Tuning a minibinder against a bacterial SLH domain-containing protein

The target is a bacterial SLH domain-containing protein, or possibly one domain of it: MRLPAVLLLLFTVGCGRKEIKPPPPPPDERLLEILSSPSIKRGDLVYLFEKFLGKNLLHPFPDGKLHPEEPVNRVCFAIELLRIVVEHGLPAVPEDTIEIKDITPEFYAYLPVKLVVGSGLMELKNGLFLPFEPLSGADAVNSIKKLKELWEK

The starting design is a 66-residue minibinder: EEEEEEDEEGGESRVMRRARRVLAFLEEYREIVEAMFYYPDPELAREFAELYQEYLAEVAALEAAQ

Here is the predicted structure of the unmutated complex.
Amino acid sequence: MRLPAVLLLLFTVGCGRKEIKPPPPPPDERLLEILSSPSIKRGDLVYLFEKFLGKNLLHPFPDGKLHPEEPVNRVCFAIELLRIVVEHGLPAVPEDTIEIKDITPEFYAYLPVKLVVGSGLMELKNGLFLPFEPLSGADAVNSIKKLKELWEK
Amino acid sequence: EEEEEEDEEGGESRVMRRARRVLAFLEEYREIVEAMFYYPDPELAREFAELYQEYLAEVAALEAAQ
Repeated sequence: MRLPAVLLLLFTVGCGRKEIKPPPPPPDERLLEILSSPSIKRGDLVYLFEKFLGKNLLHPFPDGKLHPEEPVNRVCFAIELLRIVVEHGLPAVPEDTIEIKDITPEFYAYLPVKLVVGSGLMELKNGLFLPFEPLSGADAVNSIKKLKELWEK
Repeated sequence: EEEEEEDEEGGESRVMRRARRVLAFLEEYREIVEAMFYYPDPELAREFAELYQEYLAEVAALEAAQ
């Protein structure tokens, strides 16, 4: 919500000149660190869900804890995205014809990977999914923004 | 535009039913799946994929009996 200009002008008395412009908001340093990271952690995902979607959507491990210091690989993230889509009834429309060069029907997460790639929630890298590679912050932000778009449909 | 929900009875599409079953399987074996995050092992992944295929066959047999 924007502040009204009248509210901003109420702070004009503190300076020798009556020139009050709010400073630009400080950069989100946590987001910038995440965006530059080639390998993020579960705590970074919690931050991103809260920042872009207003609440944490990351599911805890079976022990009931989030484990914020644990690294995230790409297949873990795909499973988590699918879980969110299913639990919230999001209108994901997967394309069944997507070919993924390093994922076969025998892979235990084949369907989660096919669905999140086919729905545009995650992207291939030169036709490869790379399930065991670390999740980069840039990829996580891109996916969470796409998840937000599904929510707003 | 037509929905893909024509085979639904309770408001769930065929794709979402399949996704829910896969998620249930992965949750049952979540400790193994989580271990593979930290210690990637293609041989273990292959063995686990065989469990997944057995699960799919069991589900298909149950659906055919309905």

The site on the target combines helices and loops. The helices offer nonpolar side chains, including C76, I79, L82, V85, V86 and L111, along with the charged R42, E80 and R83. The loops supply the aromatic rings of F61, F107, Y108 and F132, and polar groups such as H67, E70 and N73.

All structures and outcomes here are computed predictions, and none has been tested in the lab. Each design is made from the working design, meaning the best one so far. At first that is the starting sequence, which the prediction cannot place reliably on the target.

1. The mutation M36F, in the binder's second helix, leaves predicted affinity about the same. A flexible nonpolar side chain becomes a rigid aromatic one, but neither version has a dependable position on the target, so there are no contacts to compare. The working design keeps M36.

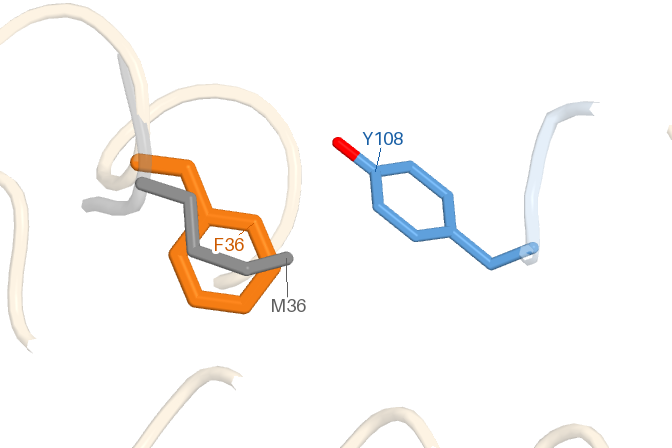
M36F is shown with target Y108, with the old side chain in gray, the new one in orange and the target residue in blue. In every panel, a dashed line is a polar contact in that particular model; only those that persist from model to model count as bonds in the text.

2. With F48L, in the third helix, predicted binding is stronger. The binder now settles into a defined position, where L48 rests against target Y108. Leucine keeps the position hydrophobic with less bulk and may fit better beside that ring, though there is no reliable picture of F48 to compare it with. This becomes the working design.

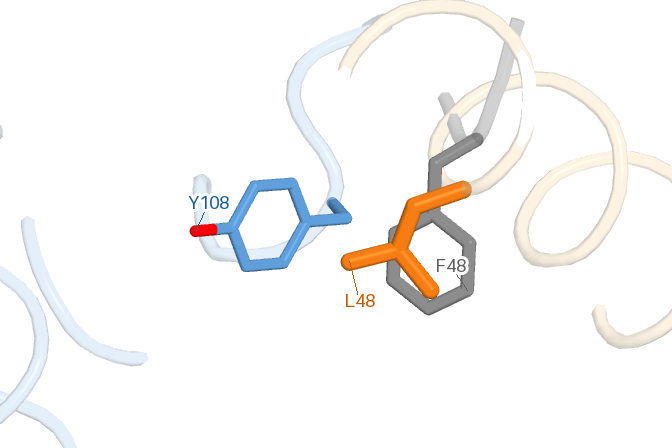
F48L is shown beside target Y108.

3. Y52F, also in the third helix, comes out behind in the prediction. Y52 lies against target F107 and Y108, and without its hydroxyl the binder's placement becomes uncertain. Phenylalanine keeps the aromatic ring, so those contacts do not explain the loss. The mutation is dropped.

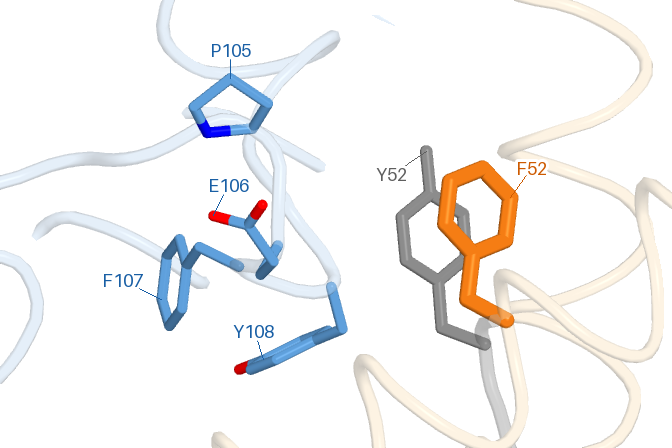
Y52F is shown with target P105, E106, F107 and Y108.

4. E27A shortens a side chain on the second helix, and predicted affinity falls. E27 forms a salt bridge with target R83, which alanine cannot do, and the variant has no well-defined binding position. Losing that charge pairing is a plausible cause. E27 stays.

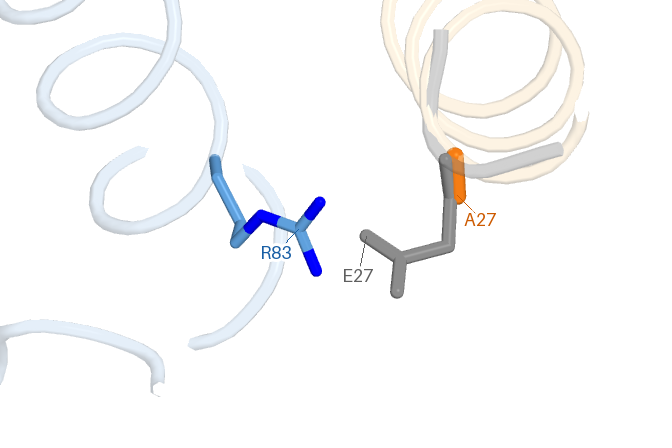
E27A is shown with target R83.

5. E34R reverses a charge on the second helix, and predicted binding is weaker. E34 sits against target F61, while the arginine version cannot be placed with confidence. That contact alone does not tell us why the swap costs anything. The working design is unchanged.

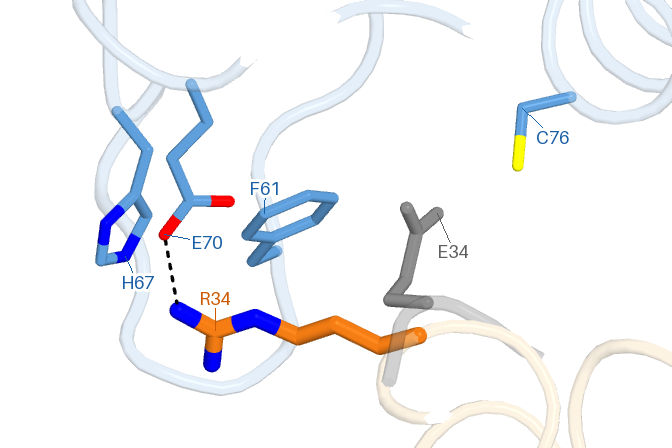
E34R is shown among target F61, H67, E70 and C76.

6. Combining V33I, E34W and Y38R in the second helix with L62E in the third leaves predicted affinity roughly level. I33 keeps valine's contact with target Y108, and W34 still meets target F61 while also reaching E70. R38 trades tyrosine's packing against target E70 and P71 for a salt bridge to E70. Position 62 has no consistent contact either way. The changes may be individually neutral or may cancel out, and none is kept.

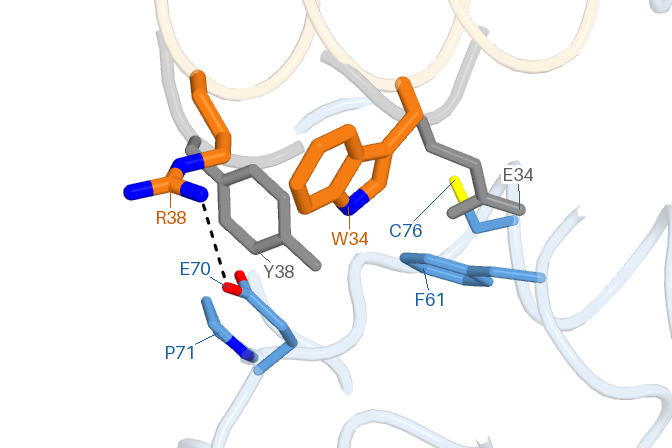
E34W and Y38R are shown with target F61, E70, P71 and C76.

7. M16I, L23F, R30I and M36W go into the second helix together, and predicted affinity falls sharply. In the working design, M16 touches target V85, L23 nestles against L82, R83 and V86, and M36 meets Y108. Binder R30 hydrogen-bonds to the backbone of target H59 and P60. The variant loses its defined position. Isoleucine cannot replace arginine's hydrogen bonds, and the new rings may crowd the interface, but the blame cannot be divided. All four are discarded.

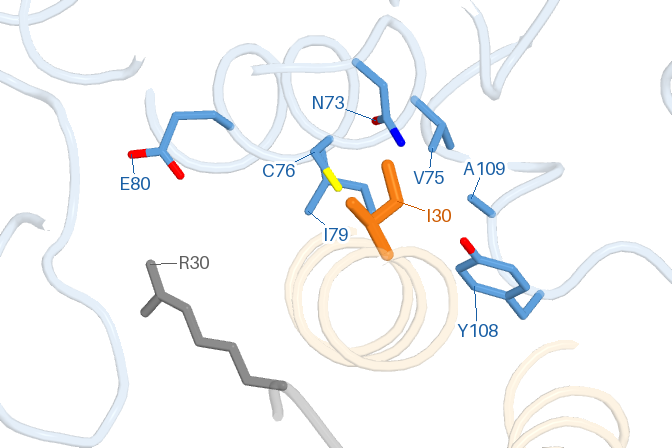
R30I is overlaid on the earlier design's pose, with target residues including C76, I79, E80 and Y108.

8. A design with R20V, E31M, V33F and Y38K, all in the second helix, comes out behind in the prediction. The original residues touch target V86, P62, Y108 and the E70–P71 pair, respectively. The new ones alter size or charge all along this face, and their contacts are too uncertain to single out a cause. The set is not kept.

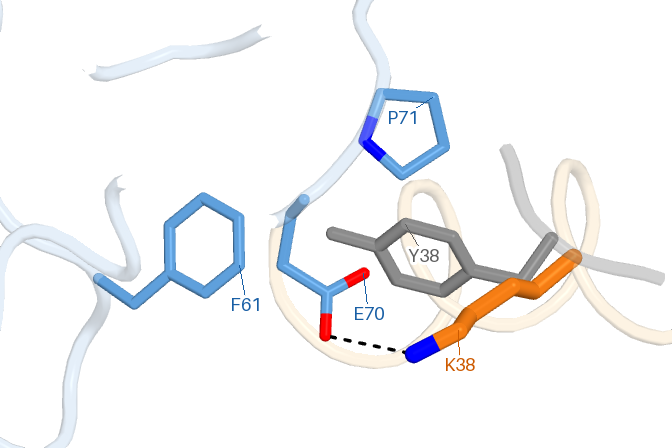
Y38K is shown with target F61, E70 and P71.

9. With E27Y and F37W in the second helix and A49K and Y52F in the third, predicted binding is much weaker. The salt bridge from E27 to target R83 is removed, and a larger ring replaces F37 where it lies against target N73 and C76. A49 only grazes target E106 and Y108, while Y52 leans on F107 and Y108. No reliable arrangement emerges. Changes at 27 and 52 have each set the binder back alone, so both may contribute. The working design stands.

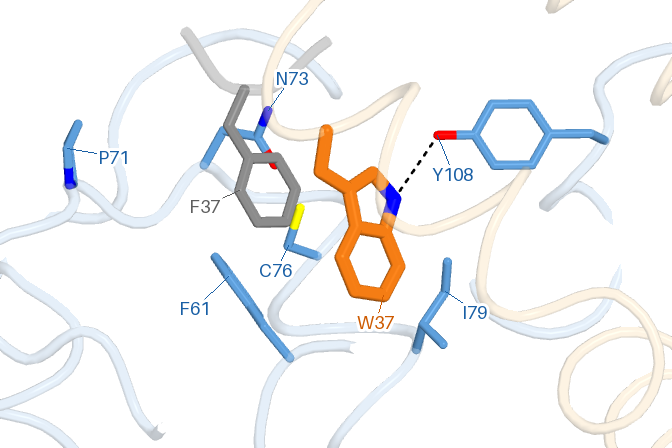
F37W is shown with target residues including F61, P71, N73 and C76.

10. E27R, M36K and F37R in the second helix, with Q53K in the third, add positive charge, and predicted affinity decreases greatly. Position 27 now carries the same charge as its former partner, target R83. Charged groups also replace the nonpolar contacts of M36 with target Y108 and of F37 with target N73 and C76, while Q53 only brushes target P105 and E106. Repulsion and the cost of burying charge could both explain why the variant fails to settle. Nothing is carried forward.

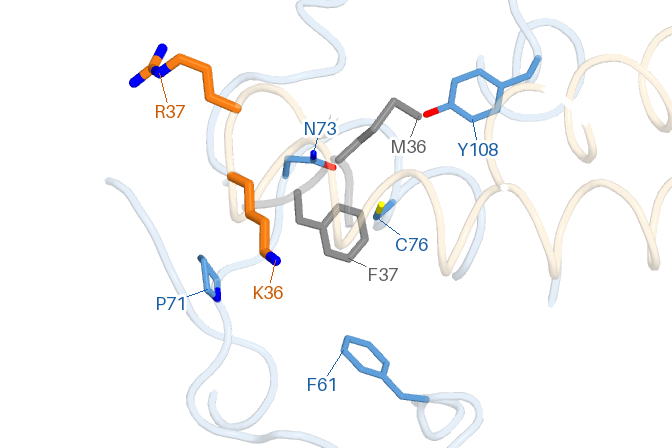
F37R and M36K are overlaid on the earlier design's pose, with target F61, P71, N73, C76 and Y108.

11. R30M, alone in the second helix, comes out far behind in the prediction. R30 sits near target R42 and R83, so removing its charge might look helpful. However, it also lies against target H59 and P62 and hydrogen-bonds to the backbone of H59 and P60. Methionine's side chain cannot donate those bonds, and the binder loses its defined position. The bonds appear to outweigh any repulsion, and R30 stays.

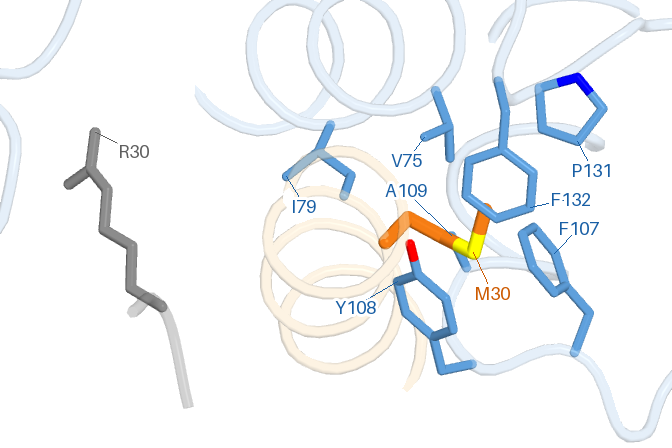
R30M is overlaid on the earlier design's pose, with target residues including V75, I79, Y108 and F132.

12. After A19S, L26M, E27F and R30Q, all in the second helix, predicted affinity falls steeply. A19 normally meets target L82, and L26 rests on target I79 and Y108. This design alters both nonpolar contacts while removing the E27 salt bridge and the arginine at 30, and its placement is unreliable. The single mutations make 27 and 30 likely contributors, without clearing the other two. The set is dropped.

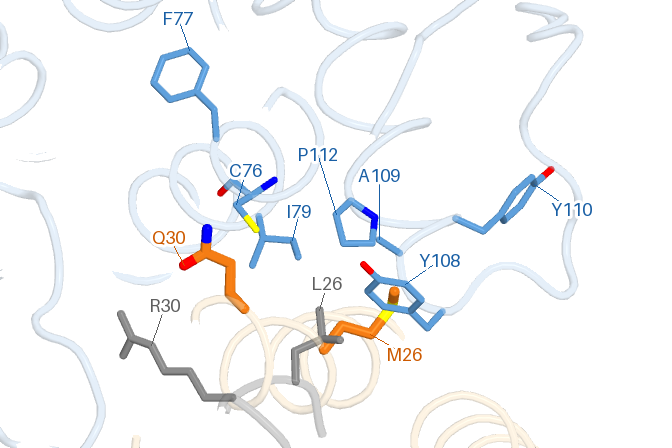
R30Q and L26M are overlaid on the earlier design's pose, with target residues including C76, I79, Y108 and P112.

13. L26Y, R30T and E34I in the second helix, plus L48G in the third, make predicted binding far weaker. Threonine is probably too short to reach the target backbone as R30 does, and glycine removes the side chain that L48 sets against target Y108. The contacts of L26 with target I79 and Y108, and of E34 with target F61, may suffer too. With no trustworthy complex, these effects cannot be separated. The working design still carries only F48L.

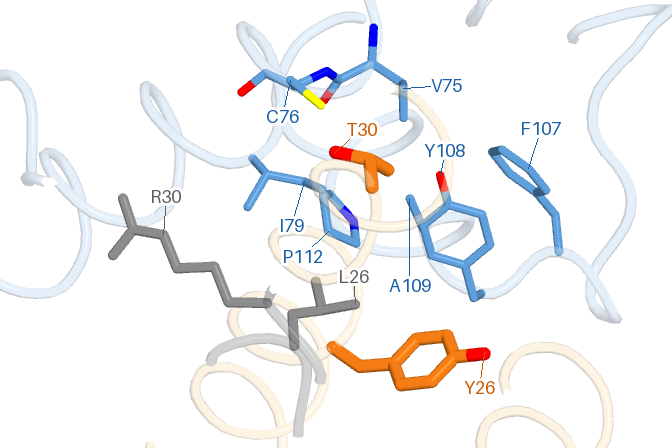
R30T and L26Y are overlaid on the earlier design's pose, with target residues including C76, I79, F107 and Y108.

14. Y38Q changes the end of the second helix, and predicted affinity decreases. The tyrosine lies against target E70 and P71, whereas the glutamine variant has no clear placement. Glutamine offers neither a broad ring nor the salt bridge that arginine makes in design 6, which may account for the loss. Y38 is retained.

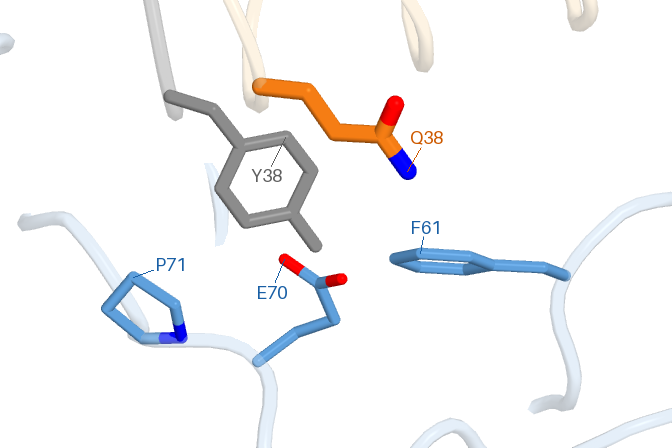
Y38Q is shown with target F61, E70 and P71.

15. With A19R, earlier in the same helix, the design lands far behind in the prediction. The small A19 sits directly against target L82. A long, charged side chain probably fits this nonpolar spot poorly, and the binder no longer holds a definite position. A19 stays.

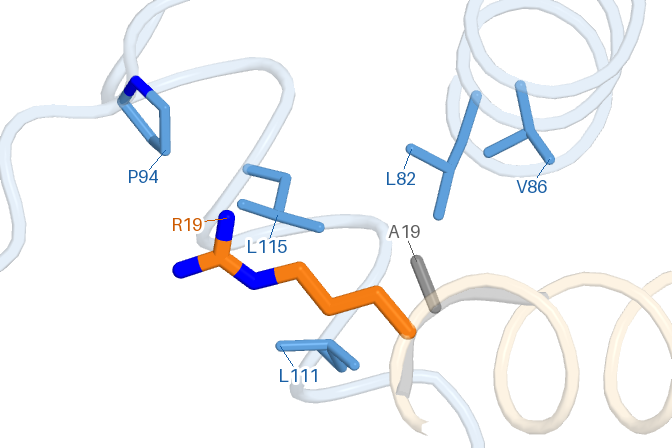
A19R is overlaid on the earlier design's pose, with target L82, V86, P94, L111 and L115.

16. V33I, E34R and F37N in the second helix join Y52F in the third, and predicted affinity rises sharply. N37 keeps phenylalanine's contacts with target N73 and C76, adds V72, and hydrogen-bonds to both the side chain and backbone of N73. R34 stays against target F61, gains packing and a hydrogen bond with H67, and forms a salt bridge with E70. I33 still meets target Y108, F52 still meets F107 and Y108, and binder R30 shifts its packing from target P62 to F61. The new polar contacts plausibly drive the gain, but no single mutation can take the credit. E34R and Y52F each lose ground alone, so their company evidently matters. All four enter the working design.

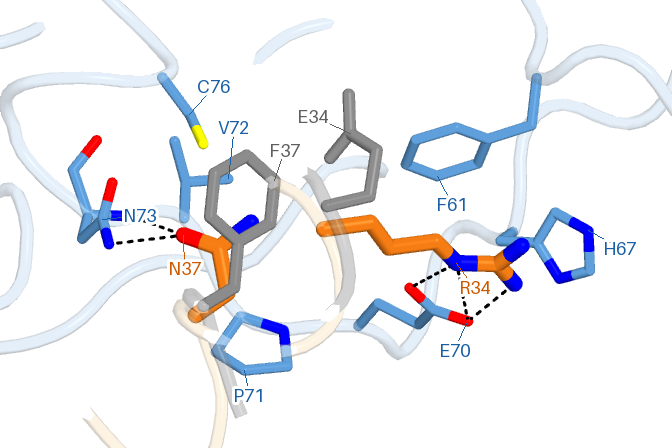
F37N and E34R are shown with target residues including F61, H67, E70, V72 and N73.

17. I33L reshapes a second-helix side chain, and predicted affinity increases. Both residues touch target Y108, so the visible differences lie elsewhere. Binder M36 moves from target Y108 to F132, binder A45 also gains F132, and binder R18 loses target L111. Moving the side chain's branch point away from the backbone may let the helices sit a little differently. L33 is carried forward.

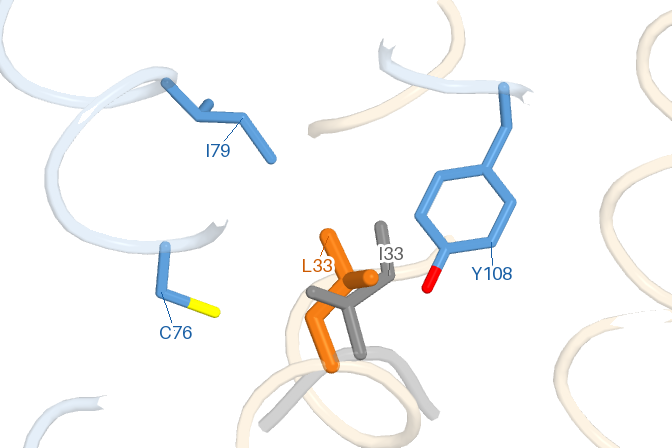
I33L is shown with target C76, I79 and Y108.

18. E12Y, near the start of the second helix, makes no clear difference to predicted binding. E12 only skims target P91 and V93. Y12 adds a hydrogen bond to the backbone of target L90, but binder V15 loses its contact with target P94, and the two effects may offset each other. The working design keeps E12.

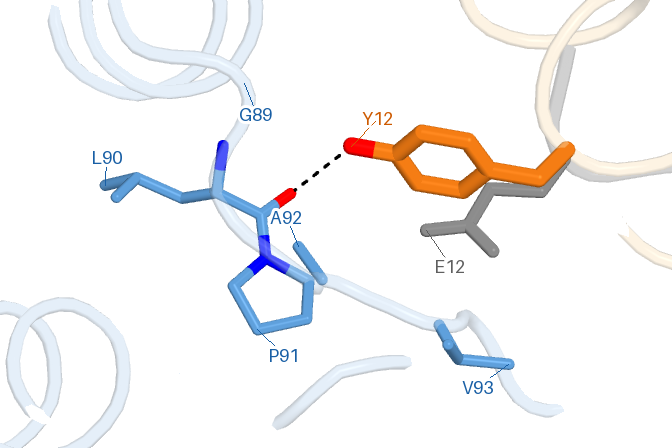
E12Y is shown with target G89, L90, P91, A92 and V93.

The best design overall is design 17, which differs from the start by V33L, E34R, F37N, F48L and Y52F. It has a confidently modelled interface and comes out far ahead of the starting design in the prediction.

Its sequence is: EEEEEEDEEGGESRVMRRARRVLAFLEEYREILRAMNYYPDPELARELAELFQEYLAEVAALEAAQ

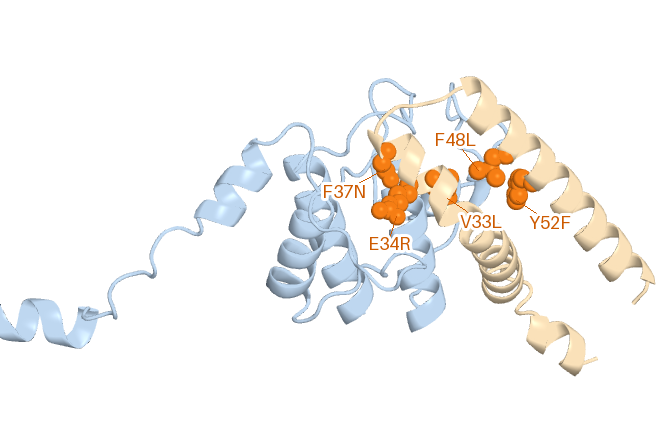
The final complex has the target in pale blue and the binder in pale orange, with side chains that differ from the start as orange spheres.

For this target, the predictions favor a long helix with a nonpolar face. Binder M16, A19, V22, L23 and L26 cover the target's I79, L82, V85, V86 and L111, and position 19 does much better as alanine than as arginine. Target Y108 is surrounded by binder L26, L33, L48 and F52, with leucine preferred over isoleucine at 33 and over phenylalanine at 48. Nearby, binder M36, P40 and A45 provide nonpolar contact for target F132.

Along the target's loops, the predictions favor well-placed polar groups. Arginine at binder position 30 reaches the backbone of target H59 and P60 despite the positive charges nearby. R34 and N37, which arrive as part of one combination, engage target H67, E70 and N73, while Y38 lays its ring against target E70 and P71. Glutamate at 27 is also preferred over alanine, although its salt bridge to target R83 is not among the final design's contacts.

The predictions argue against replacing R30, putting a large charged residue at 19, or swapping Y38 for glutamine. They also caution against judging a mutation in only one setting: E34R and Y52F each weaken predicted binding alone, yet both belong to the design the predictions favor most.